The binder covered a surface of the target made largely of beta strands and the loops between them, meeting it with one strand and parts of two helices. The target was an integral membrane protein from Alphaproteobacteria, or possibly one domain of it. All structures and outcomes here were computed predictions, and none was measured at the bench.

Target sequence: MKTDRDSGKVRQRRRIELRGIALFGAVALSGILSTSAAHAGLRVCNGSVDLVNVAIGYETDEGMRTEGWWTITANACSQVLQEPLEKARYYLHVADGFGESRLGGDITLCIREEKFVLFDGDQCWQRGLIEADFFQVETEGKQDWTVLLSYD

Starting binder, the first running best: QRRRWYAIQKPEDLIAYLRERRDSDDKAQILAALSLFLEIKDVSEDEKEELLEVVREIFGEREEEEEEEQ

Predicted complex (target, then binder):
Amino acid sequence: MKTDRDSGKVRQRRRIELRGIALFGAVALSGILSTSAAHAGLRVCNGSVDLVNVAIGYETDEGMRTEGWWTITANACSQVLQEPLEKARYYLHVADGFGESRLGGDITLCIREEKFVLFDGDQCWQRGLIEADFFQVETEGKQDWTVLLSYD
Amino acid sequence: QRRRWYAIQKPEDLIAYLRERRDSDDKAQILAALSLFLEIKDVSEDEKEELLEVVREIFGEREEEEEEEQ
Repeated sequence: MKTDRDSGKVRQRRRIELRGIALFGAVALSGILSTSAAHAGLRVCNGSVDLVNVAIGYETDEGMRTEGWWTITANACSQVLQEPLEKARYYLHVADGFGESRLGGDITLCIREEKFVLFDGDQCWQRGLIEADFFQVETEGKQDWTVLLSYD
Repeated sequence: QRRRWYAIQKPEDLIAYLRERRDSDDKAQILAALSLFLEIKDVSEDEKEELLEVVREIFGEREEEEEEEQ
């Protein structure tokens, strides 16, 4: 009997009657940093009830960089890149709480089970690393981008 | 059981997600994804209207079918 939706309300909002002064001042200061990292970067949000682990990839002067892990809880977001997005392509790898890759990929890059920062996405197993599928995030030239992950 | 995961980045991705899930029993999960998407993305008025139209096709039509039983 599904009918209506008790739609999940997105929590995050309305702390209106804070105690006044401290809240008011903090909010005002945040607005001054109009070019802050809060306006830029790559954000990944988990629209599911399960934990996800995320790794990112993008090109750098030292080669294709991959980095993990961000563990993102249900209905939460992580800012996985803080800097303005200046490349057209960024990559994401998504693993569920059991480590299974659940999102297809446009390219294969290297990861490690533990926290990592790696360069060069080639020859993973020759280097003792793991191959993982990363899907391409095309930011359309924008400085910030958000990807929502969800499941059926 | 492992479910299929979707990367939803643009309104058309969400529309495809919603349409593939029109017969899903987990409507709360679907609506939660819609709500979160609208909160985190800057969606144009035209895109929002299209999303709402899809939502009406999937979830709102149920109540109006008594109407069409003419």

## Variant 1

With p.Trp5Glu and p.Lys41Arg in the binder, the target was predicted to be engaged less well than by the running best. No reliable pose emerged. Binder Trp5 had lain against target Val52, Leu103, Leu149 and Tyr151, a greasy patch probably ill suited to glutamate. Binder Lys41 had hydrogen-bonded to the target's Thr146 backbone, and its replacement may also have mattered.

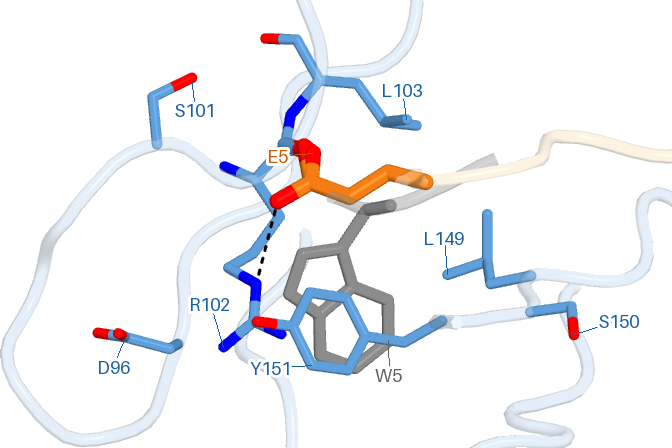
Close-up of p.Trp5Glu (old side chain gray, new orange) with target Leu103, Leu149 and Tyr151 (blue). These views use one predicted model apiece and draw its polar contacts as dashes; only those that persist from model to model count as bonds in the text.

## Variant 2

The p.Arg2Lys, p.Gln9Met and p.Ile40Val variant was built from the running best. It was the stronger predicted binder and was carried forward. Met9 traded a hydrogen bond to target Trp145 for nonpolar contact with target Phe135. Lys2 lost its predecessor's contact with target Phe98, and the smaller Val40 no longer reached target Leu148. No single mutation could be credited.

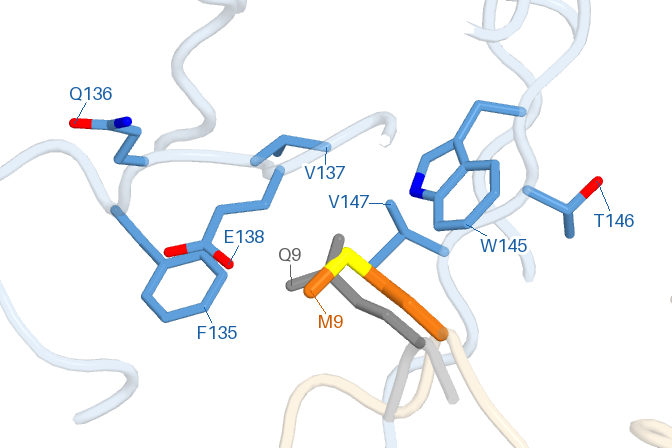
The p.Gln9Met site with target Phe135, Trp145 and Val147.

## Variant 3

It seemed that p.Ile8Phe and p.Arg21Ile left predicted affinity much lower, with no dependable pose. Binder Ile8 had paired its backbone with target Leu148 and rested against that residue, where a ring may have fitted poorly. Isoleucine at position 21 also could not replace arginine's salt bridge to target Asp152.

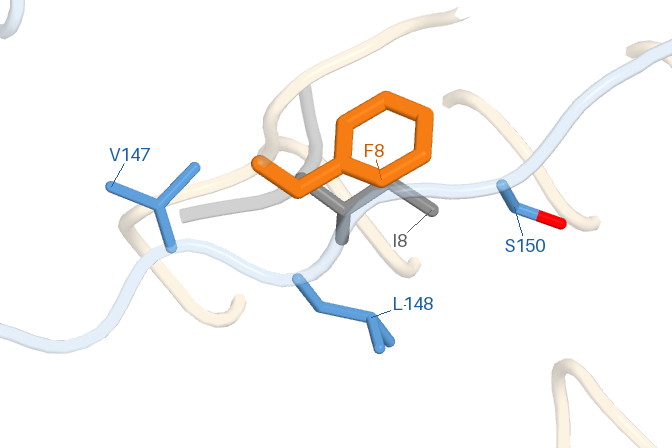
The p.Ile8Phe site, overlaid on the earlier pose, with target Val147, Leu148 and Ser150.

## Variant 4

Note on p.Arg4Glu and p.Lys41Phe: predicted binding rose sharply, and this became the running best. Glu4 preserved the backbone pairing with target Asp152. Phe41 touched target Leu148 as well as Thr146, plausibly covering nonpolar surface better than lysine had. Binder Gln29 also gained hydrogen bonds to the backbone of target Gly47 and Val49.

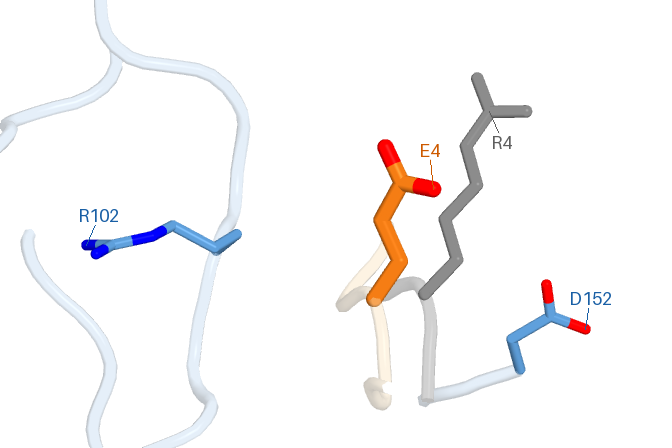
The p.Arg4Glu site with target Arg102 and Asp152.

## Variant 5

Against the running best, the p.Lys10Leu and p.Asp26Pro variant lost heavily on predicted affinity. Leu10 touched target Glu140 and Trp145, but lysine's salt bridge to Glu140 was gone. Binder position 26 had no lasting target contact in either form, though proline could have strained its loop.

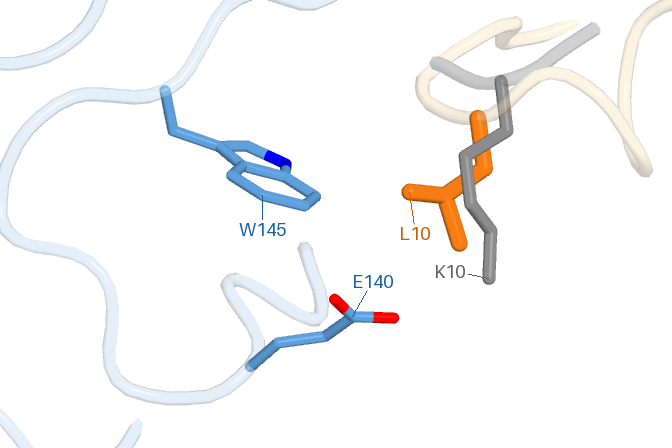
The p.Lys10Leu site with target Glu140 and Trp145.

## Variant 6

With p.Gln1Arg and p.Phe41Tyr in place, the modelled binding was about as good as that of the running best, which was retained. Arg1 reached target Phe98. Tyr41 kept the ring's contacts and added a hydrogen bond to the target's Thr146 backbone. Either aromatic residue seemed acceptable there.

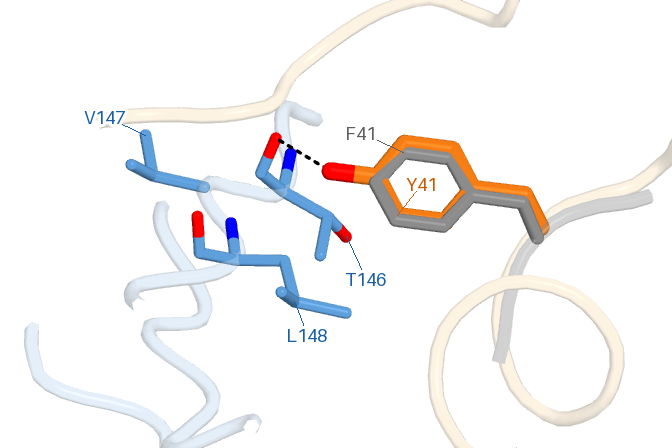
The p.Phe41Tyr site with target Thr146 and Leu148.

## Variant 7

Built from the running best, the p.Tyr17Leu and p.Leu36Ile variant was by far the weaker predicted binder. Tyr17 had hydrogen-bonded to target Ser150 and the Tyr151 backbone, whereas leucine, shorter and lacking a hydroxyl, made no stable contact. Ile36, branched nearer its backbone, kept target Leu148 and gained Gly47 but lost Cys45 and Asn75.

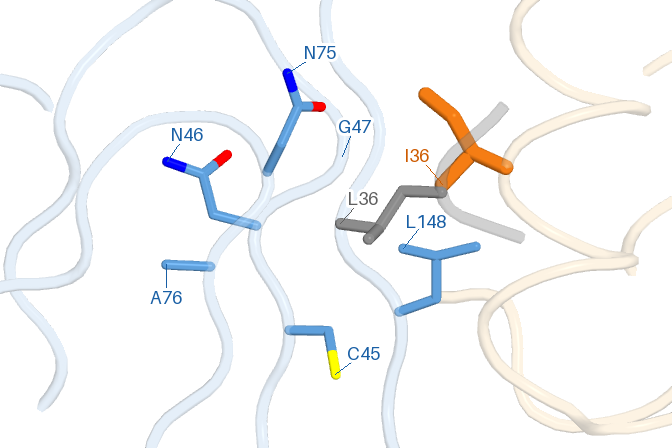
The p.Leu36Ile site with target Cys45, Gly47, Asn75 and Leu148.

## Variant 8

It appeared that p.Asp26Thr, p.Gln29Asn and p.Phe41Asn left expected affinity far lower, and the pose was uncertain. Binder Gln29 had hydrogen-bonded to target Gly47, Val49 and Ser150, a span perhaps too wide for the shorter asparagine. Position 41 also lost the ring that had covered target Leu148.

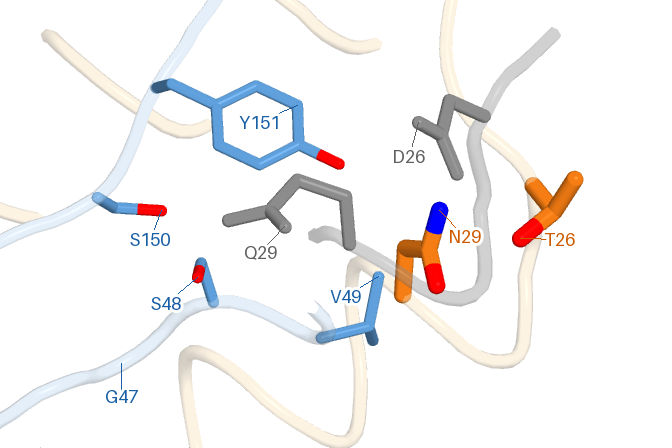
The p.Gln29Asn and p.Asp26Thr sites, overlaid on the earlier pose, with target Gly47, Val49 and Ser150.

## Variant 9

Note on p.Tyr17Gln and p.Gln29Glu: predicted binding went down. Gln17 made none of tyrosine's contacts, and Glu29 only grazed target Tyr151 and Asp152. Glutamate matches glutamine in length but cannot donate hydrogen bonds, which may explain why the network at binder position 29 disappeared.

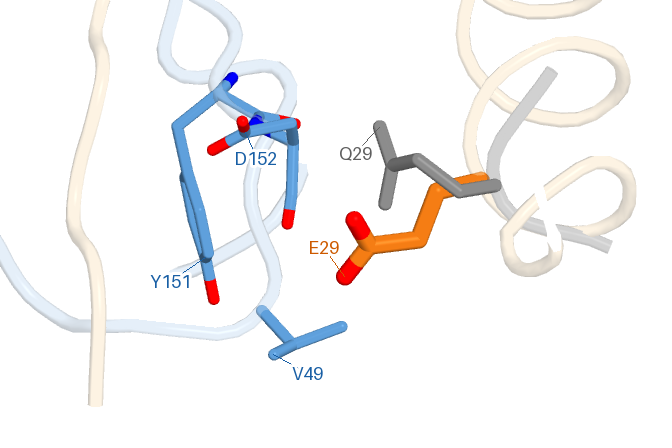
The p.Gln29Glu site, with the old binder overlaid, near target Val49, Tyr151 and Asp152.

## Variant 10

Against the running best, the p.Ile8Lys and p.Asp26Tyr variant lost badly on computed affinity and had no trustworthy pose. Lysine put a charge where isoleucine had met the target's nonpolar Leu148, a likely mismatch. Binder Asp26 had made no persistent target contact, so the contacts could not explain its part.

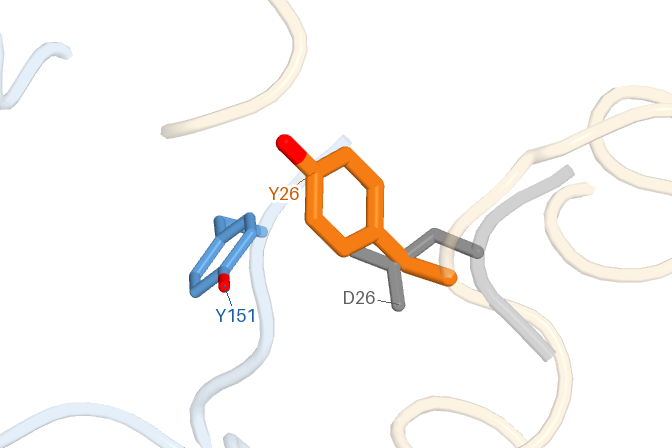
The p.Asp26Tyr site, overlaid on the earlier pose, with target Tyr151.

## Variant 11

With p.Arg3Ser, p.Tyr6Met and p.Ala7Ser in place, the target was engaged far less well in the prediction. Ser3 lost arginine's salt bridge to target Asp50, and the binder strand apparently slipped. Ser7 took over the backbone pairing with target Ser150 from position 6, Met6 paired with target Arg102, and binder Trp5 left target Ser48 and Val52.

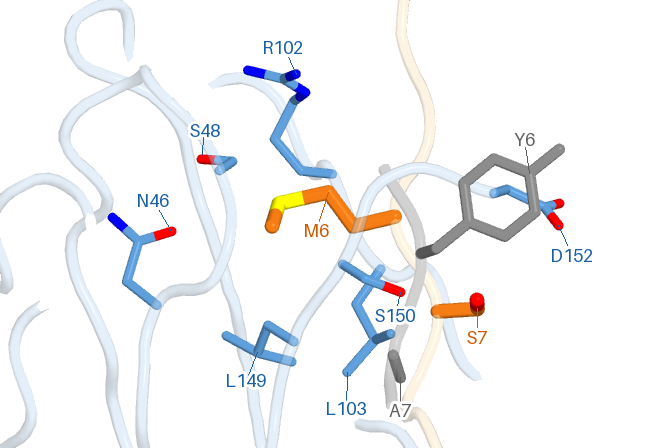
The p.Tyr6Met and p.Ala7Ser sites, with the old binder overlaid, near target Arg102, Ser150 and Asp152.

## Variant 12

The p.Ile8Ala and p.Phe41Ser variant, made from the running best, was a much weaker predicted binder with no well-defined pose. Both original side chains had leaned on target Leu148. Shrinking them together probably left that nonpolar surface poorly covered.

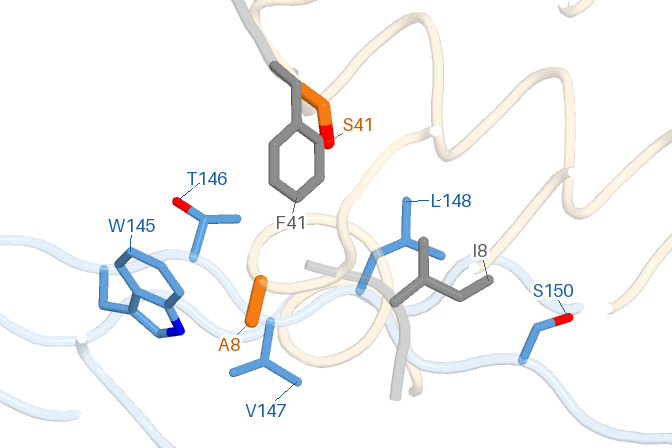
The p.Ile8Ala and p.Phe41Ser sites, overlaid on the earlier pose, with target Thr146 and Leu148.

## Variant 13

It seemed that p.Arg21Tyr and p.Val40Ile lowered predicted affinity. Tyr21 still touched target Asp152 but could not form a salt bridge. Ile40, the starting residue, lay against target Cys45 as valine had and made a backbone hydrogen bond to target Arg43. The missing charge was the likelier cause.

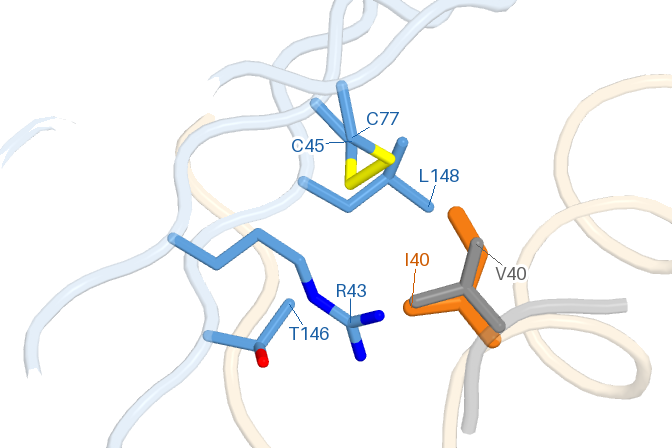
The p.Val40Ile site with target Arg43, Cys45 and Leu148.

## Variant 14

Note on p.Arg3Leu, p.Glu4Thr and p.Ile8Asn: predicted binding fell steeply. The binder strand shifted, with Thr4 pairing with target Ser150 instead of Asp152, and Asn8 with target Thr146 instead of Leu148. Leu3 gave up the salt bridge to target Asp50 and took over part of the patch used by binder Trp5, which moved to target Phe135 and Val137.

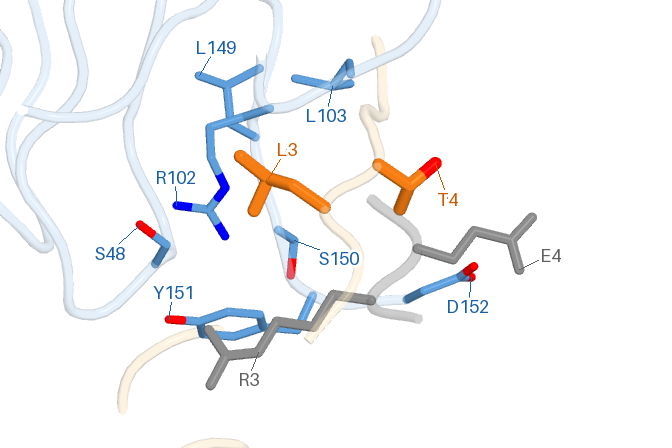
The p.Arg3Leu and p.Glu4Thr sites, with the old binder overlaid, near target Leu103, Ser150 and Asp152.

## Variant 15

Against the running best, the p.Glu4Arg, p.Ala32Phe and p.Glu49Ala variant lost on predicted affinity. Arg4 kept the backbone pairing with target Asp152, and binder position 49 remained without a regular contact. Phe32 reached target Asn75, but binder Gln29 and Ala33 lost hydrogen bonds to target Val49 and Gly47, respectively. The bulky ring may have displaced that loop.

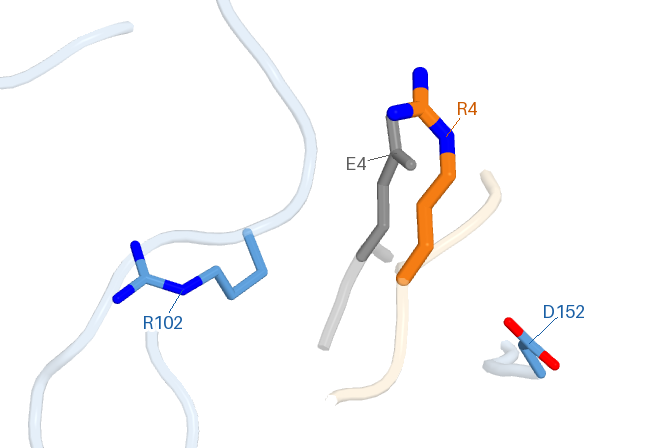
The p.Glu4Arg site with target Arg102 and Asp152.

## Variant 16

With p.Arg21Glu and p.Phe37Trp in place, predicted engagement was far poorer than with the running best. Glu21 set a negative charge beside target Asp152, presumably turning attraction into repulsion. Trp37, like phenylalanine, merely brushed target Leu148.

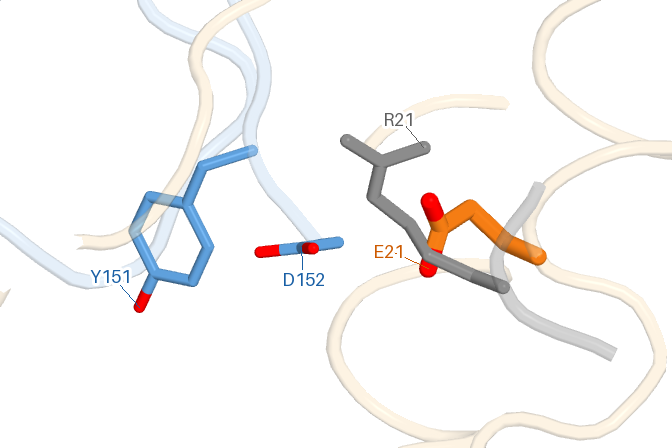
The p.Arg21Glu site with target Tyr151 and Asp152.

## Variant 17

The p.Tyr6His and p.Met9Gln variant was built from the running best, was the stronger predicted binder, and replaced it. His6 kept the backbone pairing with target Ser150 and added a hydrogen bond to target Asp152. Gln9 gave up target Phe135 but restored the hydrogen bond to Trp145, while binder Arg3 gained a salt bridge to target Asp96. Methionine had therefore not been essential to the earlier gain's survival.

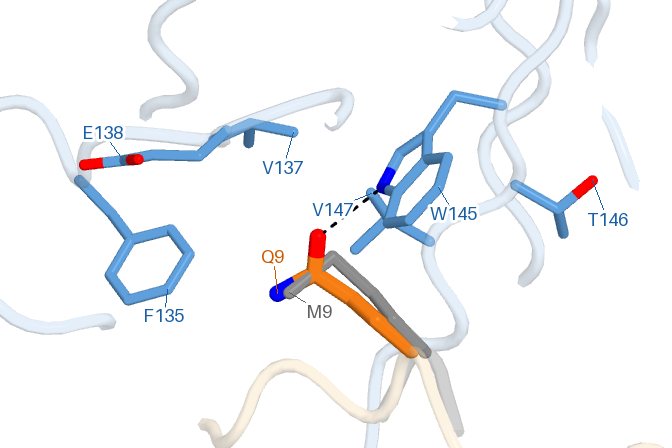
The p.Met9Gln site with target Phe135, Trp145 and Val147.

## What the target wanted

Variant 17 was the overall best, with a confidently modelled interface and far better predicted binding than the start. It carried p.Arg2Lys, p.Arg4Glu, p.Tyr6His, p.Ile40Val and p.Lys41Phe.

Final binder: QKREWHAIQKPEDLIAYLRERRDSDDKAQILAALSLFLEVFDVSEDEKEELLEVVREIFGEREEEEEEEQ

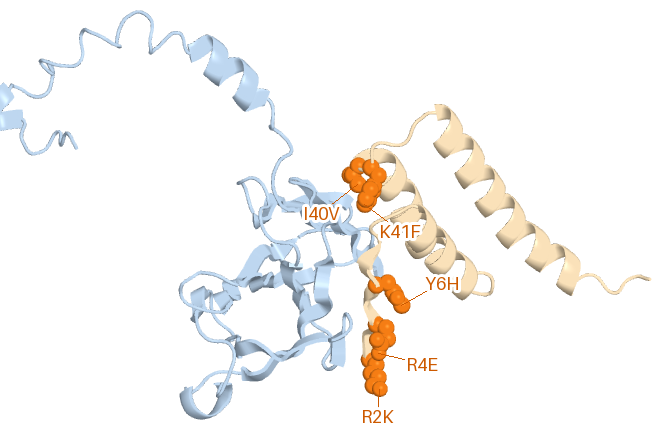
The final complex, target pale blue and binder pale orange, with side chains that differ from the start as orange spheres.

Because mutations always came in groups, each positional preference was an inference. The predictions favored a binder strand whose residues 4, 6 and 8 paired with target Asp152, Ser150 and Leu148. They favored binder Trp5 on the nonpolar patch around target Leu103 and Leu149, and binder Ile8, Leu36 and an aromatic residue at 41 around target Leu148.

Around that core, they favored positive binder residues facing target acids: Arg3 at Asp50 and Asp96, Lys10 at Glu140, and Arg21 at Asp152. Binder Tyr17 and Gln29 supplied hydrogen bonds around target Ser150, and the best design paired binder His6 with target Asp152 and binder Gln9 with target Trp145.

The predictions argued against charge on the nonpolar patches, an acid at binder position 21, removal of those salt bridges or hydrogen-bond donors, and probably bulk at binder position 32. They also disfavored replacing binder Ile8, and any changes that slid the strand out of register.